# Substitutions in a nanobody against an IDEAL domain-containing protein

The target is an IDEAL domain-containing protein from Savagea: MENKYFYKQLPTTAQRQFQEETNQLLSDIYTDLFLQSVHQEQTIARIERLIDQALDDRDVEAFQQYSELLGTLEKE

The starting nanobody, numbered sequentially rather than by an antibody scheme: QVQLVESGGGLVQPGGRLRLSCAASGFRYRIHIMQWYRQSPGTERELVAAIYGRSGRPDYGDSVKGRFTISRDNAKTTVYLEMNSLKPEDTATYYCSADRAVNEYWGRGTQVTVSS

A model of the two together, with the target as the first chain:
């Protein structure tokens, strides 16, 4: 568990600027994590559509390939 | 916890009707295939009916085609098997099965007995 660095009290103007920069960094980080999560969900959804198509087409080989790929993606 | 719970089995006379239900719970992701199997003592487990994918296309074993109908609810978490014109040969334990990716899940089964 990494140790956190404690900030010391800063002058009022510098304290406000530091807080604003910190809030922007946190917002950027949350945005990046959200986009990564959405991308993974979109990939899963696309593979699910391919599985559905393979089932409708009775394409056993495609169904097996996409099911295995999905199983790999769903493992941690 | 993934669970499949069958219900609706029972004793019925030949020519009768039953409706089986299979409720799926605990799935985090969409189920690709839901199926009904049956097994009589001393025999191999037999595929009875399946319902596939988003389209809900059904398939049936030859021995039940025209007599049984598989369906599912709009939420796609409960599958049904309507059994009409039941025969003594339909006597079996009926099992619900669900497939997601490479994983296969089974219920405990419900008994159907067709006897005069």
């Amino acid at each position: 568990m990494e140790n956190k660095y404690f900030y010391k009290q800063l002058p009022t103007t510098a304290q406000r600027q530091f807080q604003e920069e910190t809030n922007q960094l946190l917002s950027d980080i949350y945005t990046d994590l959200f986009l990564q999560s959405v991308h993974q969900e979109q990939t899963i959804a696309r593979i699910e559509r391919l599985i559905d198509q393979a089932l409708d087409d009775r394409d056993v080989e495609a169904f097996q390939q996409y099911s295995e790929l999905l199983g790999t993606l769903e493992k941690e | 916890q993934v669970q499949l719970v069958e219900s609706g089995g029972g004793l019925v006379q030949p020519g009768g009707r039953l409706r089986l239900s299979c409720a799926a719970s605990g799935f985090r992701y969409r189920i690709h295939i839901m199926q009904w199997y049956r097994q009589s003592p001393g025999t191999e487990r037999e595929l009875v009916a399946a319902i596939y994918g988003r389209s809900g296309r059904p398939d049936y074993g030859d021995s039940v085609k025209g007599r049984f109908t598989i369906s599912r609810d709009n939420a796609k978490t409960t599958v049904y098997l309507e059994m009409n014109s039941l025969k003594p040969e339909d006597t079996a334990t009926y099992y619900c099965s669900a497939d997601r990716a490479v994983n296969e899940y089974w219920g405990r089964g419900t008994q159907v007995t067709v006897s005069s």

None of these binders has been made or assayed, and all structures and binding effects are predictions.

Mutant 1. Arg100Pro alters CDR3 of the nanobody. The starting design has no reliably modelled position on the target, so Arg100 has no contacts to assign. The substitution is predicted to be harmful, and the starting design remains the parent sequence. The mutant's placement is also uncertain, leaving no structural explanation.

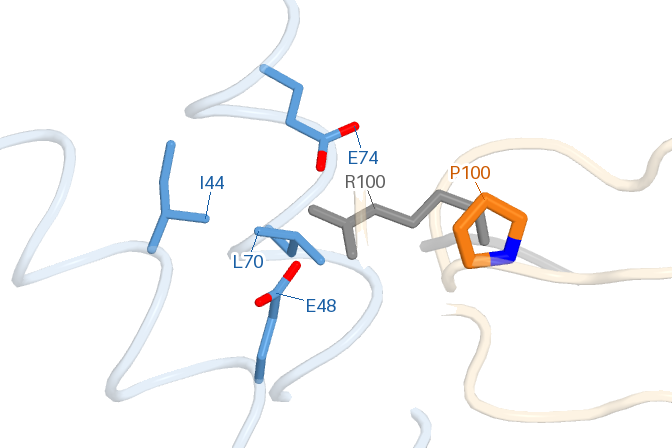
Arg100Pro beside target Ile44, Glu48, Leu70 and Glu74, with the old side chain gray, the new one orange and target residues blue. Dashes in these pictures mark polar contacts in a single prediction; some don't hold up in repeat predictions, and the text doesn't count them.

Mutant 2. Asp99Ile changes the neighboring CDR3 residue, whose contacts are likewise unknown. By the model, this mutant is more likely to bind, and it becomes the parent sequence. The nanobody now has a defined placement, with Ile99 just grazing target Phe63. So light a contact explains little; the benefit may come from removing a negative charge near an acidic surface, or from reshaping the loop.

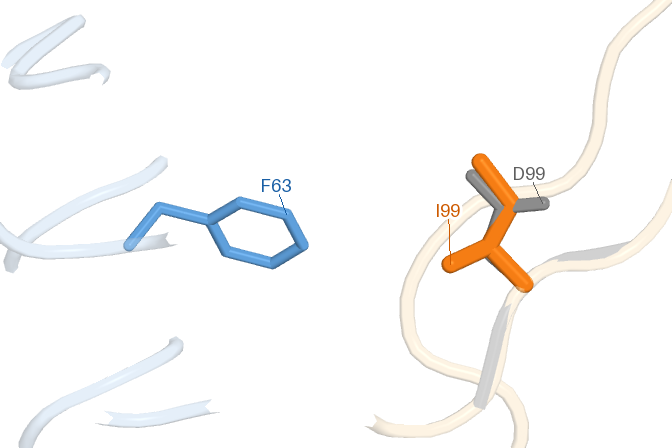
Asp99Ile with target Phe63.

Mutant 3. Arg57Tyr replaces a CDR2 arginine that hydrogen-bonds to the backbone of target Leu55 and rests against target Arg58, despite their like charges. The substitution is predicted to be harmful and is dropped. Tyrosine keeps the hydrogen bond, lies against both target residues and removes the charge repulsion, so the contacts do not account for the result.

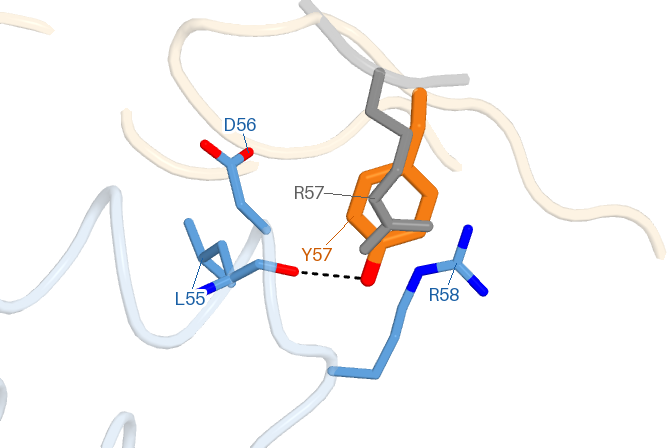
Arg57Tyr with target Leu55, Asp56 and Arg58.

Mutant 4. Ile33Leu exchanges one isomer for another in CDR1, where Ile33 packs against target Leu55 and Phe63. The mutant is much less likely to bind, by the model, and Ile33 stays. With leucine, the nanobody can no longer be placed with confidence. Since the two side chains are similarly hydrophobic, shape probably matters: isoleucine branches nearer the backbone and may fit this patch more closely.

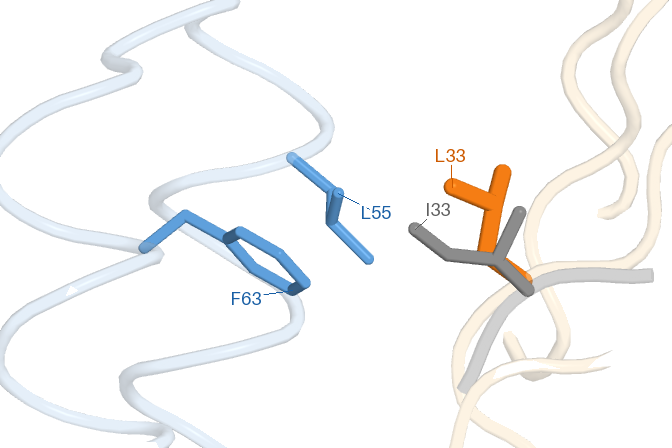
Ile33Leu with target Leu55 and Phe63.

Mutant 5. Arg57Gln puts a neutral polar side chain in place of the arginine that contacts target Arg58 and the Leu55 backbone. The model rates this mutant less likely to bind, so the parent sequence is unchanged. Glutamine can donate hydrogen bonds, but the modelled complex is too uncertain to show whether it does.

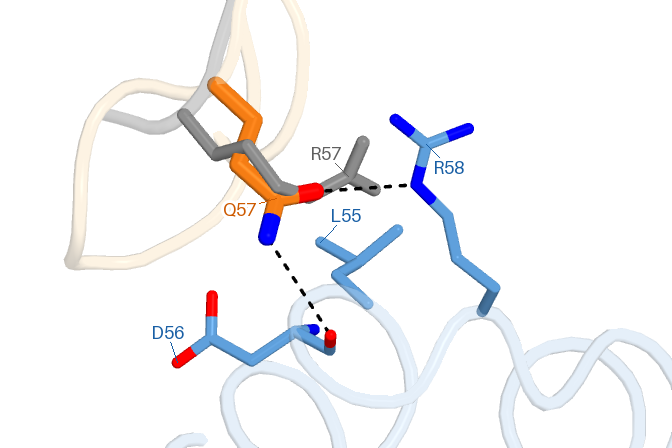
Arg57Gln with target Leu55, Asp56 and Arg58.

Mutant 6. Arg57His sets a compact, mostly uncharged ring at the same CDR2 position, beside target Leu55 and Arg58. The predicted effect is harmful, and the arginine is retained. Again no dependable placement emerges, so the cause is unclear. Evidently, removing a like-charge pair does not by itself improve the prediction.

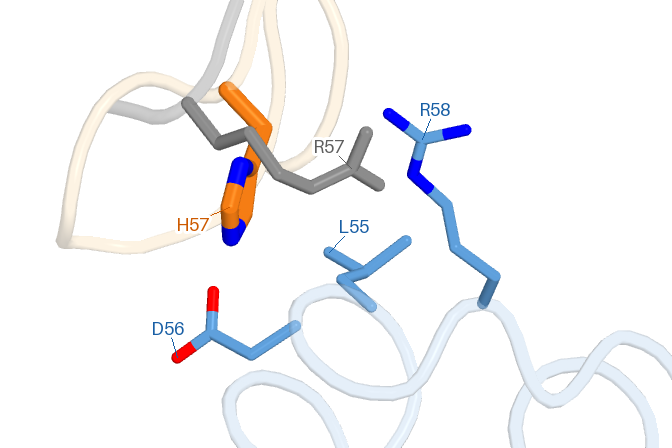
Arg57His with target Leu55, Asp56 and Arg58.

Mutant 7. Tyr29Arg replaces a CDR1 tyrosine that hydrogen-bonds to target Glu41 and lies against Glu41, Ile44 and Glu74. This substitution is predicted to be helpful and joins Asp99Ile in the parent sequence. Arg29 forms salt bridges with Glu41 and Glu74, while binder His32 gains packing against target Glu48. A long, positively charged side chain probably complements these clustered carboxylates better than a neutral ring does.

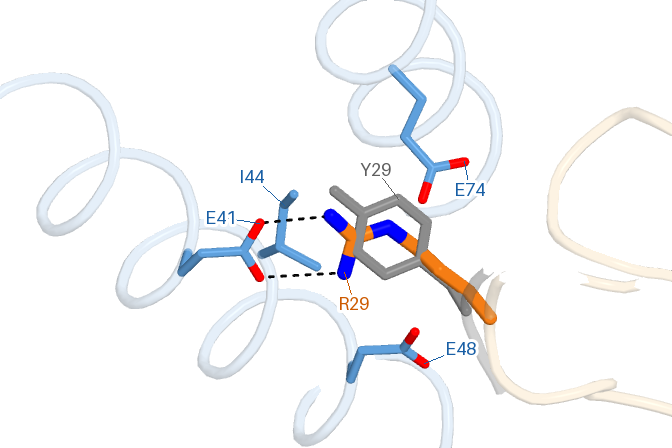
Tyr29Arg with target Glu41, Ile44, Glu48 and Glu74.

Mutant 8. Ile31Pro changes a CDR1 residue that has no lasting contact with the target. The model finds the mutant more likely to bind, and it is carried forward as the parent sequence. Pro31 makes no lasting contact either, but its neighbors rearrange. Arg28 gains a salt bridge with target Glu41, and Arg29 trades target Glu74 for Glu48. Arg30 and His32 give up their polar bonds to Glu48, and His32 now packs against target Phe63. Proline restricts the backbone, so it may hold the loop in a shape that presents these side chains well.

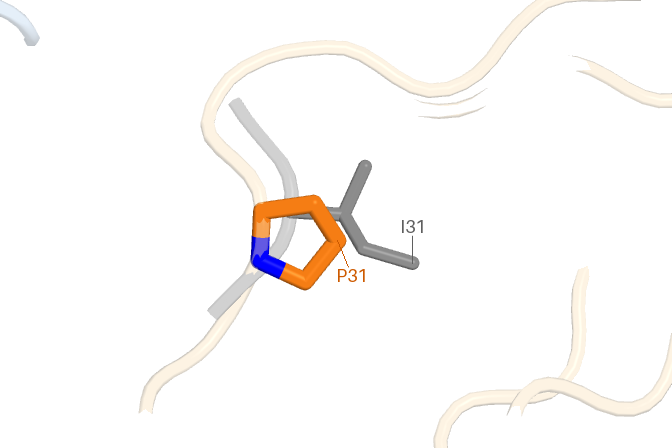
Ile31Pro, with no target residue near enough to be drawn.

Mutant 9. Arg54Leu alters a CDR2 residue that hydrogen-bonds through its backbone to target Asp52. The substitution is predicted to be harmless but offers no clear gain, and it is not adopted. Leu54 makes the same bond. Because that contact belongs to the main chain, it can plausibly survive even this sharp change in side-chain chemistry.

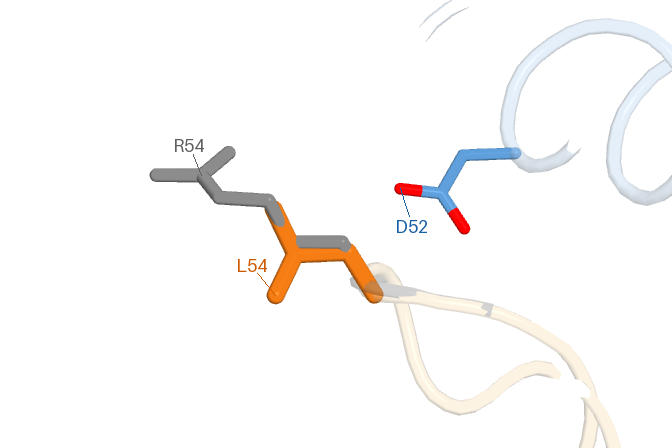
Arg54Leu with target Asp52.

Mutant 10. Arg29Leu puts a hydrophobic residue in CDR1 where the arginine forms salt bridges with target Glu41 and Glu48 and packs against Ile44. Binding becomes far less likely, by the model, and the parent sequence stands. Leucine only brushes target Ile44, Glu48 and Glu74, and binder His32 loses its packing on target Phe63. The likely fault is that a shorter, uncharged side chain cannot pair with the glutamates.

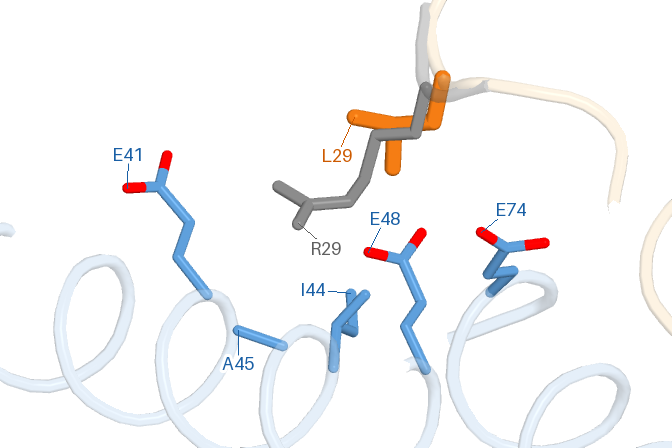
Arg29Leu with target Glu41, Ile44, Ala45, Glu48 and Glu74.

Mutant 11. Arg29Pro replaces the same arginine, with its links to target Glu41, Ile44 and Glu48, by a rigid ring. The prediction is that this is very harmful, and Arg29 is kept. Proline packs against Glu48 but makes no salt bridges, and binder Arg28 loses its own bridge to Glu41. Taken with the tyrosine and leucine results, this suggests that position 29 needs positive charge and reach.

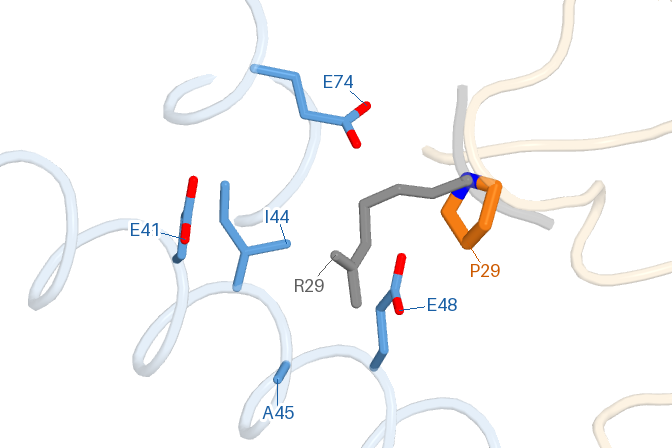
Arg29Pro with target Glu41, Ile44, Ala45, Glu48 and Glu74.

Mutant 12. Arg100Met changes a CDR3 arginine that, in the present parent sequence, forms salt bridges with target Glu48 and Glu74. By the model, the mutant is much less likely to bind, and it is set aside. Met100 has no persistent target contact. Binder Arg29 shifts toward Glu48 and Glu74 and His32 hydrogen-bonds to Glu48, but Arg28 and Arg29 both let go of target Glu41. Methionine is long and flexible like arginine, so the missing charge is the probable cause.

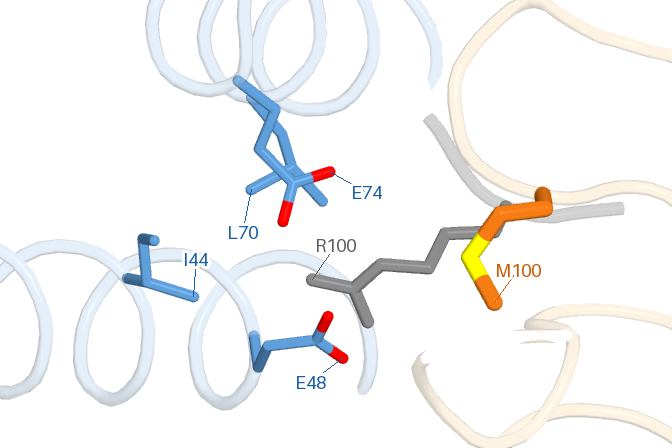
Arg100Met with target Ile44, Glu48, Leu70 and Glu74.

Mutant 13. Ala101Pro replaces a small CDR3 residue that sits against target Leu70. The substitution is predicted to be strongly harmful and is discarded. Proline lies against target Ser67 instead, while binder His32 loses its packing on target Phe63 and binder Val102 its packing on target Glu68. The ring's bulk or its backbone constraint may disturb how CDR3 settles on the helix.

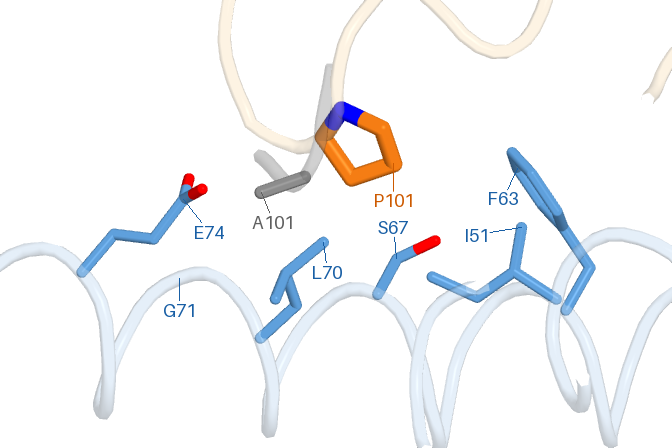
Ala101Pro with target Ile51, Phe63, Ser67, Leu70, Gly71 and Glu74.

Mutant 14. Arg28Lys preserves the charge of a CDR1 residue that forms a salt bridge with target Glu41. The mutant is about as likely to bind as the parent sequence, by the model, and Arg28 stays. Lysine makes no sustained contact with the target. The bridge therefore seems dispensable, perhaps because binder Arg29 also engages Glu41.

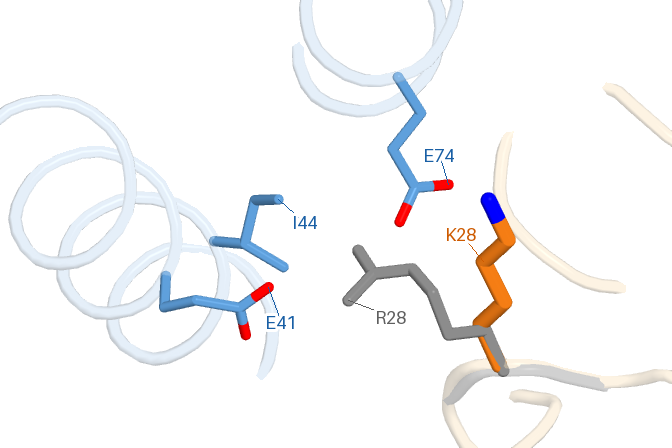
Arg28Lys with target Glu41, Ile44 and Glu74.

Mutant 15. Tyr52Asp replaces a CDR2 ring that packs against target Leu55. The model predicts a very harmful effect, and the tyrosine is retained. The new aspartate lies close to the target's own Asp52 and Asp56. Binder Arg54 gains salt bridges with both, but CDR1 is disturbed: Arg28 loses target Glu41, Arg29 trades Glu48 for Glu74, and His32 loses Phe63. Lost hydrophobic packing and added charge repulsion probably both contribute.

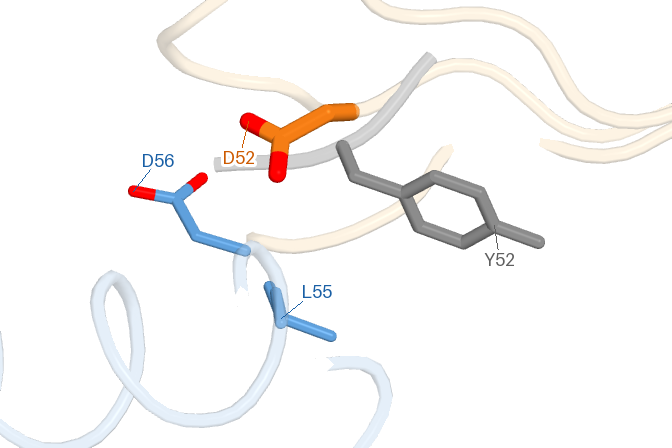
Tyr52Asp with target Leu55 and Asp56.

Mutant 16. Ala101Arg puts a long, charged side chain where the CDR3 alanine touches target Leu70. This mutant is far less likely to bind, by the model, and is not kept. Yet Arg101 packs against target Ser67, Leu70 and Gly71, hydrogen-bonds to the Glu74 backbone and forms salt bridges with Glu74 and Glu76. Binder Asn103 also bonds to Glu76, and Arg29 reaches Glu74, while Arg28 loses target Glu41. These contacts do not explain so large a decline, though together with the proline result it suggests that a small residue fits best.

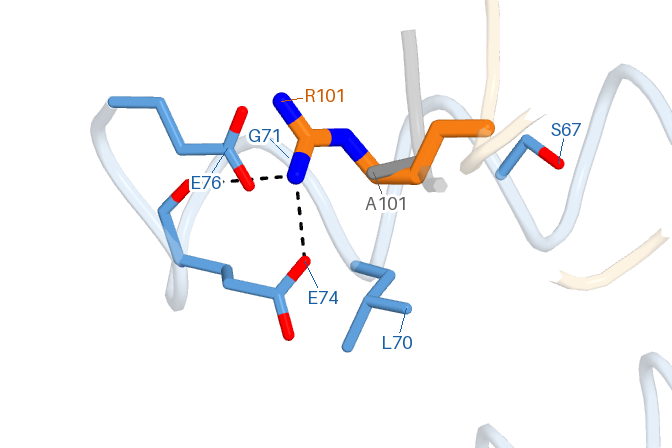
Ala101Arg with target Ser67, Leu70, Gly71, Glu74 and Glu76.

Mutant 17. Arg57Asp reverses the charge of the CDR2 residue that bonds to the backbone of target Leu55 and lies against target Arg58. The substitution is predicted to be harmless, with no clear benefit, and the parent sequence is kept. Asp57 only skims Arg58 and forms no salt bridge. Binder Tyr52 now hydrogen-bonds to and packs against Arg58, the backbone of binder Arg54 switches from target Asp52 to Asp56, and His32 loses target Phe63. These gains and losses may cancel. The three neutral replacements were made in an earlier parent sequence, so position 57 yields no simple rule.

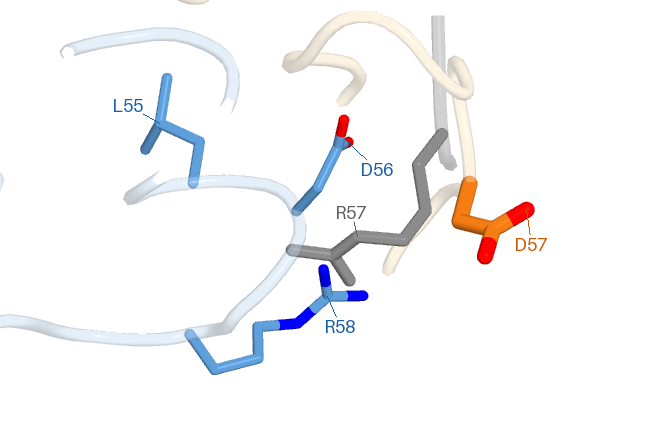
Arg57Asp with target Leu55, Asp56 and Arg58.

The best design is mutant 8, which carries Tyr29Arg, Ile31Pro and Asp99Ile. By the model, it is far more likely to bind than the starting design, although its interface is predicted with only moderate confidence.

Its sequence is: QVQLVESGGGLVQPGGRLRLSCAASGFRRRPHIMQWYRQSPGTERELVAAIYGRSGRPDYGDSVKGRFTISRDNAKTTVYLEMNSLKPEDTATYYCSAIRAVNEYWGRGTQVTVSS

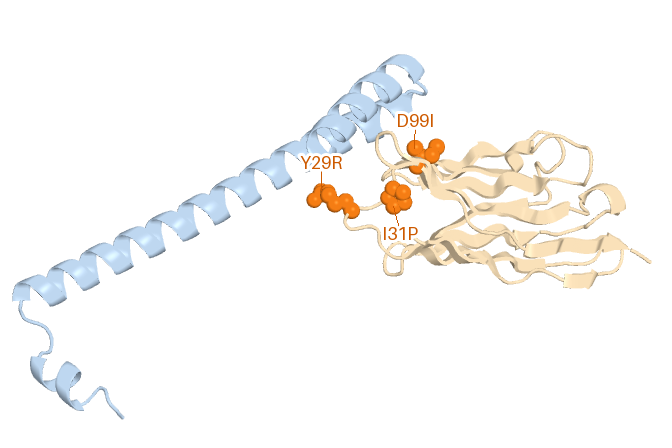
The final complex, with the target pale blue, the binder pale orange and the side chains that differ from the start as orange spheres.

The predictions favor a binder that meets this target's acidic helices with well-placed positive charge. Binder Arg29 pairs with target Glu41 and Glu48, and Arg100 with Glu48 and Glu74. Arg30 bridges to target Asp52 and Ser55 hydrogen-bonds to Asp56, though neither position was varied. The Arg28 salt bridge and the Arg54 side chain appear to matter less.

They also favor a close hydrophobic fit, with binder Ile33 against target Leu55 and Phe63, Tyr52 against Leu55, His32 against Ile51 and Phe63, and the small Ala101 against Leu70. Proline at binder position 31 and isoleucine at 99 are preferred despite little or no direct contact, possibly for their effects on the loops.

The changes to avoid, by the model, are uncharged residues at binder positions 29 and 100, leucine at 33, aspartate at 52 or 99, and proline or arginine at 101. At position 57, none of the replacements tried improves on arginine. Additional salt bridges are not enough to make a better prediction, and those formed at positions 29 and 100 are the ones most worth preserving.